Student: The target is a YhcH/YjgK/YiaL family protein from Enterobacterales, possibly one domain of it. Target sequence: MITFNISQNCHSVDLITRILKHPCLSLDVLSNKATGKYTAEGEDWFYIISEGVTAESINNQAEFHKEYGDIQMVIQGIEMIEFSNLRPDREEINTQATAPDLFFIPAHQTQSKVILNEGDYAVFYPSEIHKPMCNTADGSHHVKKVVVKFPCKLFFEPTLSL
The binder is a 78-residue minibinder. Starting sequence: GRSREEAARARRAFQAIVHALNKALEQDDPEFKEAMEKAREAYGKLAIKYPGFPAFFYRLEQILYAFEGEYEKRRKNQ

Backbone model:
């Protein structure tokens, strides 16, 4: 997991730096876009702009992905994302709610927290457990956010069964 | 209370949509496309029925986009 602010997007992970430099992902542009799924011409990543209100952590579900990594950035508002330093156990997966590249693990305890303000982002690679849209200590917040999905096969550990 | 029961009903509706879409993903193009339209309609109705659970709609939105992406991927492989 990596976390920074978009105004300081200069770190050692070249792929993330390149994606976040794309003009379509500036806060000004994103602020004026409607919710929806979008592509960028010539890129292998796509992005989803969403709005919602955060909820108590107990009412949210932890999740992970196997094919795509996430860049989760707050456009407007405040989001707390819970996460875990553990990898998911296959037995934890709620198979009743599994969708393409989206696995929920509702019993997993997410003990770590990151608070994202406007322009803050967190990167979750495949297998990295996260529970987005959680309240802060101050309660619920309205959030406009973008999730960038980028293909990322290099982060599968072939010796760990998921 | 009442909000706990509403949350449980919302979660069951979420699981029913996912179940229907998983079954439809095994279908041909017209049947899956119809299932996606029905799921979007159901999502709209749930947004009206459960206005106090906005995080629920974030998760439904992510589910719908996941299935849309898988459908597009399969269409490209034809």
């Amino acid at each position: 997991m990596i976390t920074f602010n978009i105004s300081q997007n200069c770190h050692s992970v070249d792929l993330i730096t390149r994606i976040l430099k794309h003009p379509c992902l500036s806060l000004d542009v994103l602020s004026n876009k409607a919710t929806g799924k979008y592509t960028a011409e010539g890129e292998d990543w796509f992005y989803i702009i969403s709005e919602g209100v955060t909820a108590e952590s107990i009412n949210n579900q932890a999740e992970f992905h196997k094919e795509y990594g996430d860049i989760q950035m707050v456009i407007q508002g405040i989001e707390m994302i819970e996460f875990s330093n553990l990898r998911p156990d296959r037995e934890e997966i709620n198979t009743q709610a599994t969708a393409p590249d989206l696995f929920f693990i509702p019993a997993h305890q997410t003990q770590s927290k990151v608070i994202l303000n406007e322009g803050d982002y967190a990167v979750f690679y495949p297998s990295e457990i996260h529970k987005p849209m959680c309240n802060t200590a101050d309660g619920s917040h309205h959030v406009k956010k973008v999730v960038v999905k980028f293909p990322c096969k290099l982060f599968f550990e072939p010796t760990l069964s998921l | 209370g009442r909000s706990r029961e509403e949350a449980a009903r919302a979660r069951r509706a979420f699981q029913a949509i996912v179940h229907a879409l998983n079954k439809a993903l095994e279908q041909d193009d017209p049947e899956f496309k119809e299932a996606m339209e029905k799921a979007r309609e159901a999502y709209g109705k749930l947004a009206i029925k459960y206005p106090g659970f906005p995080a629920f709609f974030y998760r439904l939105e992510q589910i719908l986009y996941a299935f849309e992406g898988e459908y597009e991927k399969r269409r490209k492989n034809q």
What does the site look like?

Tutor: It is a mix of strand and loop. One side is a strand surface with Gly36, Lys37, Phe46, Ile48 and Ser50. Next to it runs a loop from Gln96 to Pro100, followed by Leu102 and Phe104. Val53, Asn59 and Asn60 lie at one edge, Glu67 and Tyr68 at another. The binder faces all this with its helices 1 and 3. Keep in mind that the structures and binding outcomes we discuss all come from a structure prediction model, not from experiments, so whether any design really binds is unknown.

Student: The first design makes three substitutions in helix 3: Y65L, F67L and E72R. True or false: compared with the parent sequence, they change predicted binding very little?

Tutor: In the parent, the binder's Tyr65 packs on the target's Gly36, Lys37 and Ile48, Phe67 packs on Ala99 and Pro100, and Glu72 just reaches Lys37. The answer is false: predicted binding deteriorates by a large margin, and the parent stays. The model settles on no reliable placement, so there are no new contacts to read. Losing two aromatic rings may be part of the cause, but E72R came along with them.

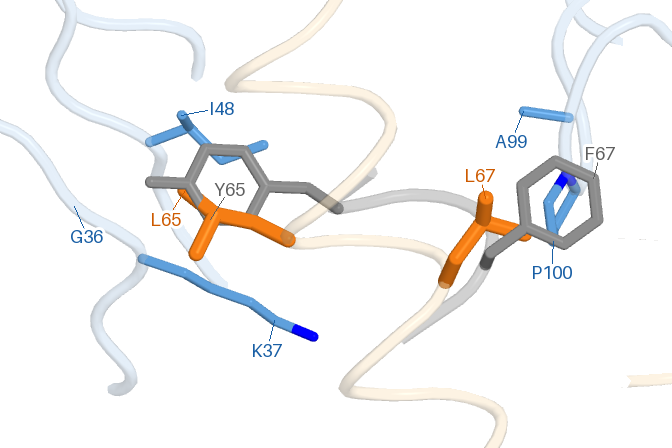
Close-up of Y65L and F67L near the target's Gly36, Lys37, Ile48, Ala99 and Pro100, with old side chains gray, new ones orange and target residues blue. Here and below, any dashes link polar atoms that lie close in one sampled model; the text counts only contacts that most of the models share.

Student: Next is Q27G, in a loop of the binder. Is this variant a stronger predicted binder?

Tutor: Gln27 has no steady contact with the target. And no, the variant is predicted to bind about as well, so the parent is unchanged. Gly27 touches nothing either. Elsewhere, Glu61 loses its hydrogen bond to Ser50, while Gln15 now packs on Ala97 and Arg59 forms a salt bridge with Glu63. A neutral result suits a position away from the interface.

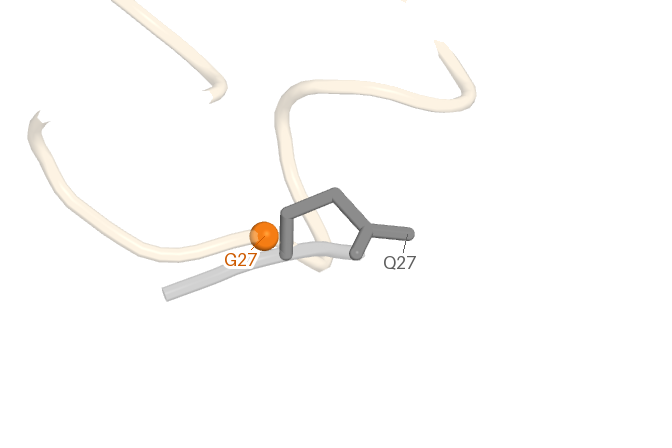
Close-up of Q27G, with no target residue close enough to be drawn.

Student: Now R59Q and G69T together, both in helix 3. Is the pair an upgrade over the parent sequence?

Tutor: Arg59 packs on the target's Asn60, and Gly69 only grazes Lys37. Yes, it's a predicted upgrade, a plain one, and this design becomes the new parent. Gln59 now packs on Phe104. Thr69 hydrogen-bonds to Lys37 and packs on Phe46, probably because glycine had no side chain to offer there. The two substitutions came together, so neither can claim the gain.

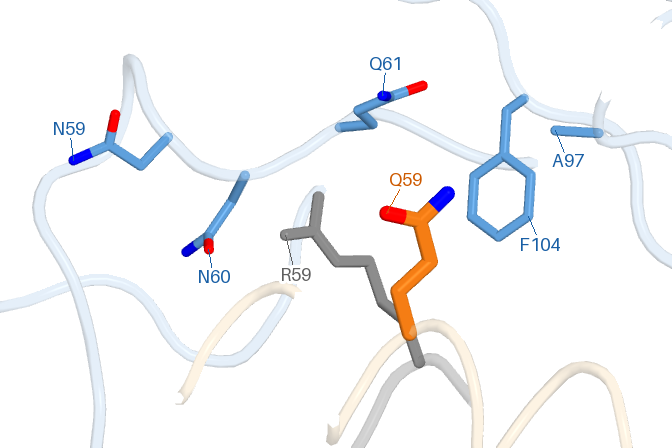
Close-up of R59Q near the target's Asn59, Asn60, Gln61, Ala97 and Phe104.

Student: On that new parent, A55G trims a residue in helix 3. True or false: predicted binding changes very little?

Tutor: The binder's Ala55 makes only light contact with the target's own Ala55, Asn59 and Asn60. True, and the parent stays. Gly55 makes similarly light contact with Val53, Ala55 and Asn60. Removing one small methyl group probably costs little where so little was touching.

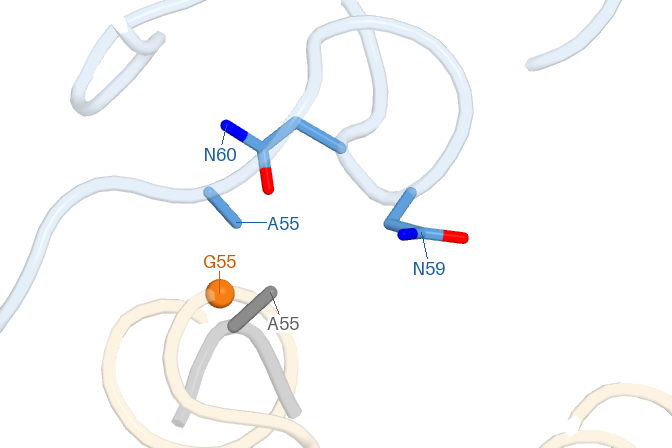
Close-up of A55G near the target's Ala55, Asn59 and Asn60.

Student: What about a larger residue there, A55N, combined with Y65F? Is that a stronger predicted binder?

Tutor: Ala55 has those same light contacts, and Tyr65 packs on Gly36, Lys37 and Ile48. No, it's a weaker binder by prediction, so the parent is kept. Yet Asn55 gains a hydrogen bond to Asn60 and packs on it, and Phe65 keeps all three of tyrosine's packing partners. The contacts don't explain the drop, and the pair can't tell us which substitution is responsible.

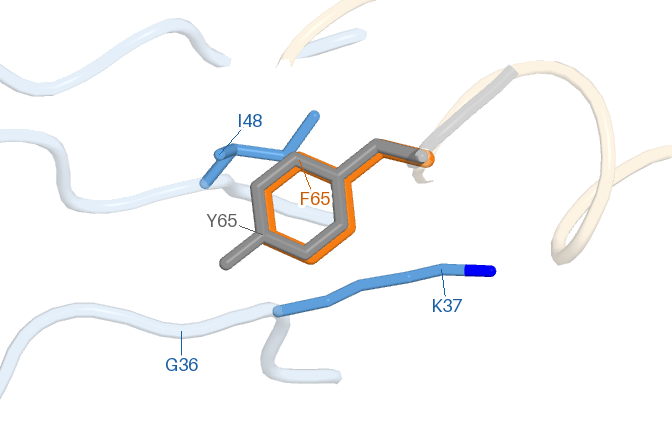
Close-up of Y65F near the target's Gly36, Lys37 and Ile48.

Student: T69W puts a big aromatic where the threonine came in. Is it an upgrade in the predictions?

Tutor: Thr69 hydrogen-bonds to Lys37 and packs on Phe46. No, it's a predicted sideways move, and threonine stays in the parent. Trp69 still packs on Phe46 and adds packing and a hydrogen bond with the target's Tyr68, but the bond to Lys37 is gone. The binder's Glu68 now packs on that lysine. Gains and losses may roughly cancel.

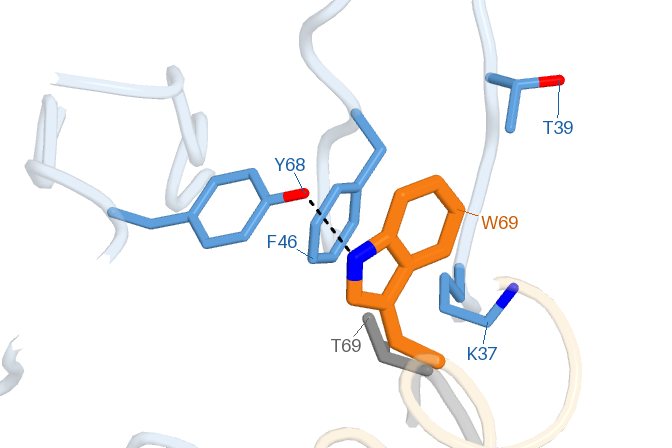
Close-up of T69W near the target's Lys37, Thr39, Phe46 and Tyr68.

Student: F67L now comes by itself. True or false: it changes predicted binding very little?

Tutor: Phe67 packs on Ala99 and Pro100. False: predicted binding deteriorates, clearly though not drastically, and the parent keeps its phenylalanine. Leu67 still packs on Pro100 but loses Ala99. Leucine is smaller and has no ring, which likely leaves this part of the loop less well covered. Since nothing else changed, the loss belongs to this substitution.

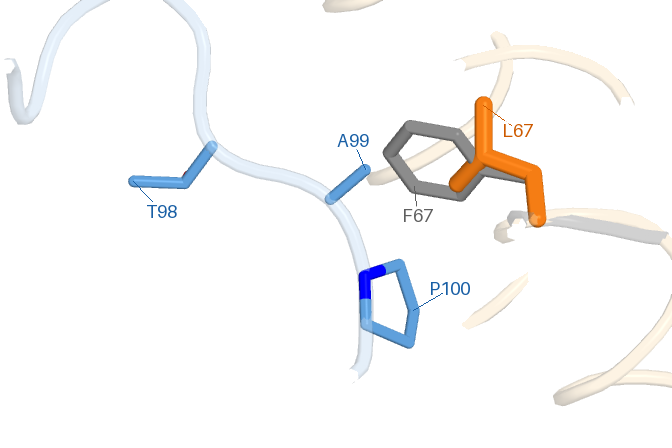
Close-up of F67L near the target's Thr98, Ala99 and Pro100.

Student: Then Q62M, T69M and K73Y, all in helix 3. Is this a stronger predicted binder?

Tutor: Gln62 lies lightly against Leu102, Thr69 has its bond to Lys37 and its packing on Phe46, and Lys73 forms a salt bridge with the target's Glu67. No, it's a much weaker binder by prediction, and the parent stands. The model offers no dependable placement, so the contacts can't say which of the three does the harm.

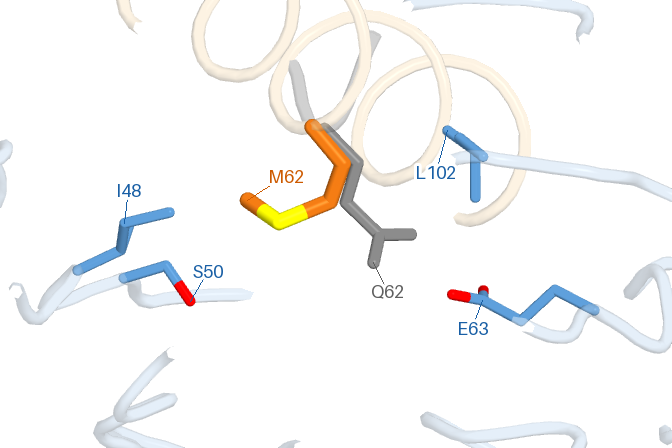
Close-up of Q62M near the target's Ile48, Ser50, Glu63 and Leu102.

Student: Q15N in helix 1 is next, with A55K and E61F in helix 3. Is the set an upgrade?

Tutor: Gln15 hydrogen-bonds to Gln96, Ala55 has only light contacts, and Glu61 hydrogen-bonds to Ser50. No, it's a large predicted downgrade, so the parent is unchanged. Asn15 loses its contact, Lys55 bonds to and packs on Asn59, and Phe61 packs on Thr35, Ile48 and Ser50. Gln62 gains a hydrogen bond to Glu63. Meanwhile Val18 lets go of Ala97, and Gln59 and Ile63 both let go of Phe104. The new local contacts may not repay that wider loss, but the three substitutions can't be separated.

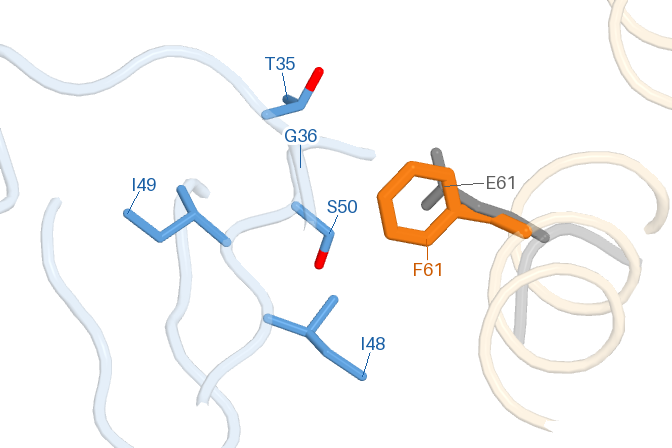
Close-up of E61F near the target's Thr35, Gly36, Ile48, Ile49 and Ser50.

Student: K73A removes a charged side chain near the end of helix 3. True or false: predicted binding changes very little?

Tutor: Lys73 holds a salt bridge with Glu67. True, and the parent keeps its lysine. Ala73 has no steady contact, so the salt bridge is simply lost. Salt bridges at an exposed edge often contribute little, because water already serves both charges well; that may be the case here.

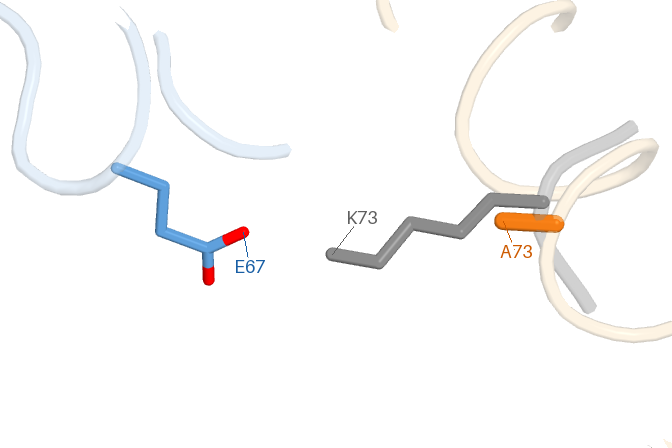
Close-up of K73A near the target's Glu67.

Student: Now three phenylalanines in helix 3: Y58F, I63F and Y65F. Is this a stronger predicted binder?

Tutor: Tyr58 packs on Met133 and Lys145, Ile63 on Ala99 and Phe104, and Tyr65 on Gly36, Lys37 and Ile48. No, it's a far weaker binder in the predictions, and the parent remains. Again no placement is trustworthy. The extra bulk at 63 may be hard to fit, but nothing here isolates it.

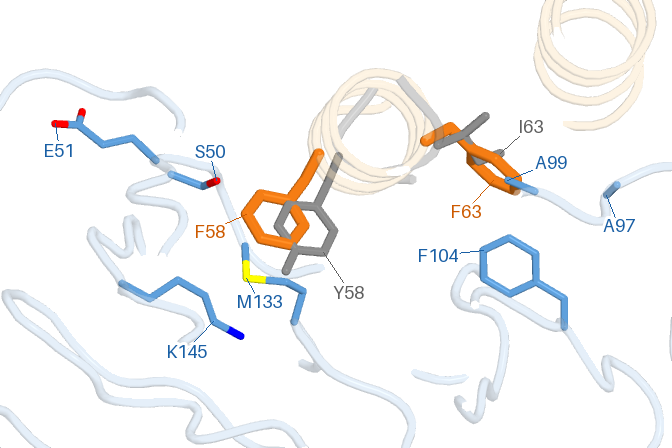
Close-up of Y58F and I63F near the target's Ser50, Glu51, Ala97, Ala99, Phe104, Met133 and Lys145.

Student: A10L is in helix 1. Is it an upgrade over the parent sequence?

Tutor: Ala10 has no steady contact with the target. Yes, it's a plain predicted upgrade, and Leu10 joins the parent. Leu10 doesn't touch the target either, so the contacts leave the gain unexplained.

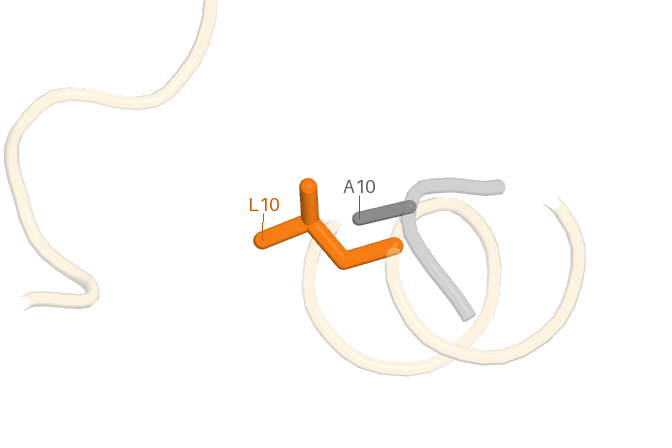
Close-up of A10L, with no target residue close enough to be drawn.

Student: With Leu10 in place, the next design pairs V18I with Y65F. True or false: predicted binding changes very little?

Tutor: Val18 packs on Ala97, and Tyr65 on its usual Gly36, Lys37 and Ile48. True, so the parent stays. Ile18 and Phe65 keep those contacts, though Ile63 no longer packs on Ala99. The ring at 65 probably matters more than its hydroxyl.

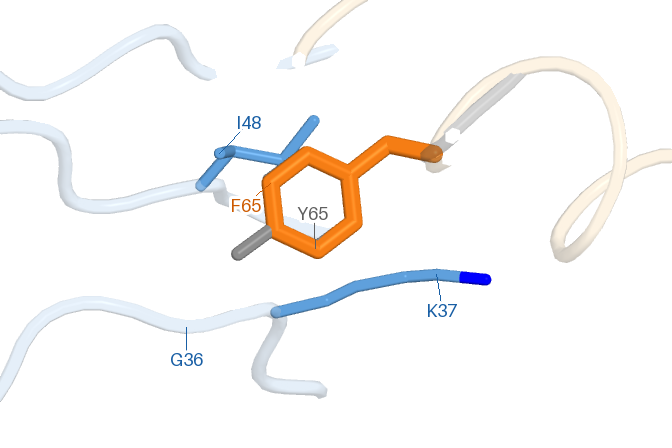
Close-up of Y65F near the target's Gly36, Lys37 and Ile48.

Student: And V18I alone? Is it a stronger predicted binder?

Tutor: Val18's contact is again Ala97. No, it's predicted to bind about as well, and valine stays. Ile18 packs on Ala97 too, and Ile63 again loses Ala99. The two side chains are similar, greasy and close in size, so a small effect is reasonable.

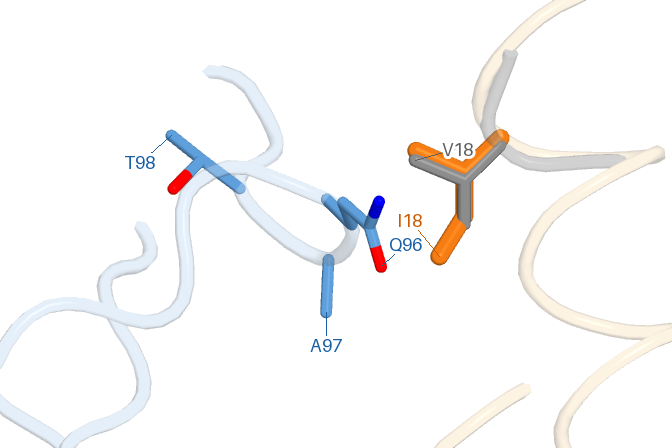
Close-up of V18I near the target's Gln96, Ala97 and Thr98.

Student: Next are I63V, Y65K and K73R in helix 3. Is that an upgrade?

Tutor: Ile63 packs on Ala99 and Phe104, Tyr65 on Gly36, Lys37 and Ile48, and Lys73 pairs with Glu67. No, it's a large predicted downgrade, and the parent is kept. Val63 holds both its partners. Lys65 packs only on Ile48, with a hydrogen bond to Ser50, and Arg73 loses the salt bridge, just reaching Tyr68. In helix 1, Gln15 loses Gln96, and Phe14 and Val18 shift onto Thr98. One likely contributor is Lys65, which gives up a ring and brings a positive charge to a site containing Lys37.

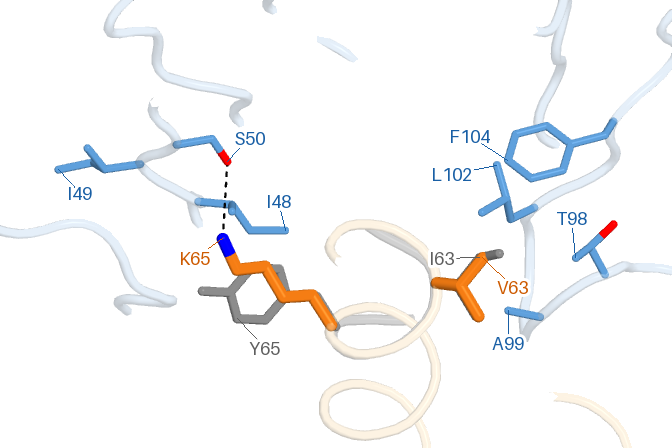
Close-up of I63V and Y65K near the target's Ile48, Ile49, Ser50, Thr98, Ala99, Leu102 and Phe104.

Student: F14M and N22H in helix 1 now come with A55N in helix 3. True or false: predicted binding changes very little?

Tutor: Phe14 packs on Ala97, Asn22 hydrogen-bonds to the backbone of Thr98, and Ala55 has its light contacts. False: predicted binding improves, plainly, and all three enter the parent. Met14 touches Ala97 only lightly, while His22 keeps the bond to Thr98. Asn55 packs on the target's Ala55 and hydrogen-bonds to the backbone of Asn59. A polar side chain plausibly suits that asparagine-rich edge, but A55N was also part of a weaker design, so the credit stays shared.

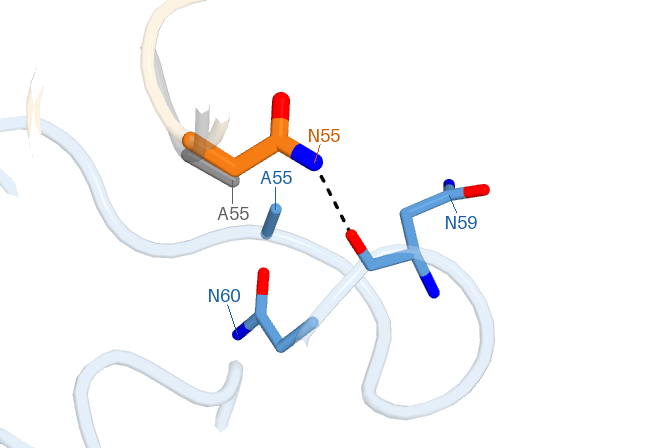
Close-up of A55N near the target's Ala55, Asn59 and Asn60.

Student: On this newest parent, M36I and Y43R change helix 2, along with Y65F in helix 3. Is it a stronger predicted binder?

Tutor: Met36 and Tyr43 have no steady target contact; Tyr65 packs on Gly36, Lys37 and Ile48. No, it's predicted to bind about as well, so the parent stays. Ile36 and Arg43 don't touch the target either, and Phe65 keeps all of tyrosine's packing. That fits a ring being the main need at 65.

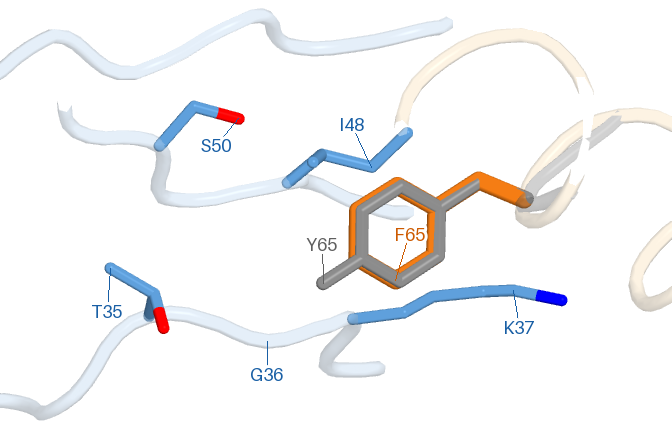
Close-up of Y65F near the target's Thr35, Gly36, Lys37, Ile48 and Ser50.

Student: So which design comes out on top?

Tutor: The parent we just used, carrying A10L, F14M, N22H, A55N, R59Q and G69T. It is predicted to be far better than the starting design, with a confidently modelled interface. Final sequence: GRSREEAARLRRAMQAIVHALHKALEQDDPEFKEAMEKAREAYGKLAIKYPGFPNFFYQLEQILYAFETEYEKRRKNQ

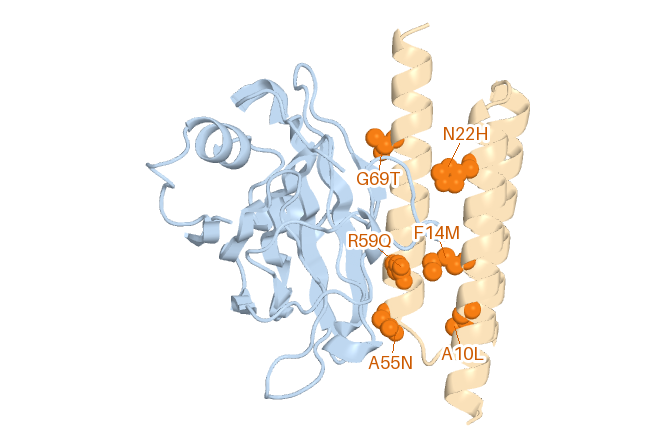
The whole final complex, target pale blue and binder pale orange, with the side chains that differ from the start as orange spheres.

Student: What does this target want from a binder, then?

Tutor: The predictions favor a helix 3 that carries most of the interface, with helix 1 supporting it. Position 67 wants phenylalanine against Ala99 and Pro100; leucine alone costs binding there. Position 65 wants an aromatic ring on Gly36, Lys37 and Ile48. Phenylalanine passes in two designs, though it also appears in two weaker ones, and the designs with leucine or lysine fare badly, always with other changes. Tyr58 and Ile63 are best kept, since they pack on Met133 and Lys145 and on Ala99 and Phe104, but no design tests either alone.

Position 18 needs a modest greasy residue on Ala97, and valine or isoleucine serves. At 69, threonine or tryptophan can meet Phe46. Polar side chains look suitable at 22, 55 and 59, near Thr98's backbone, Asn59 and Phe104, but each arrived in company. The salt bridge from Lys73 to Glu67 seems dispensable.

What to avoid is shrinking the ring at 67, putting a positive charge at 65, and crowding several changes into helix 3 at once. And Leu10 is a reminder that a predicted gain can come from a residue that never touches the target.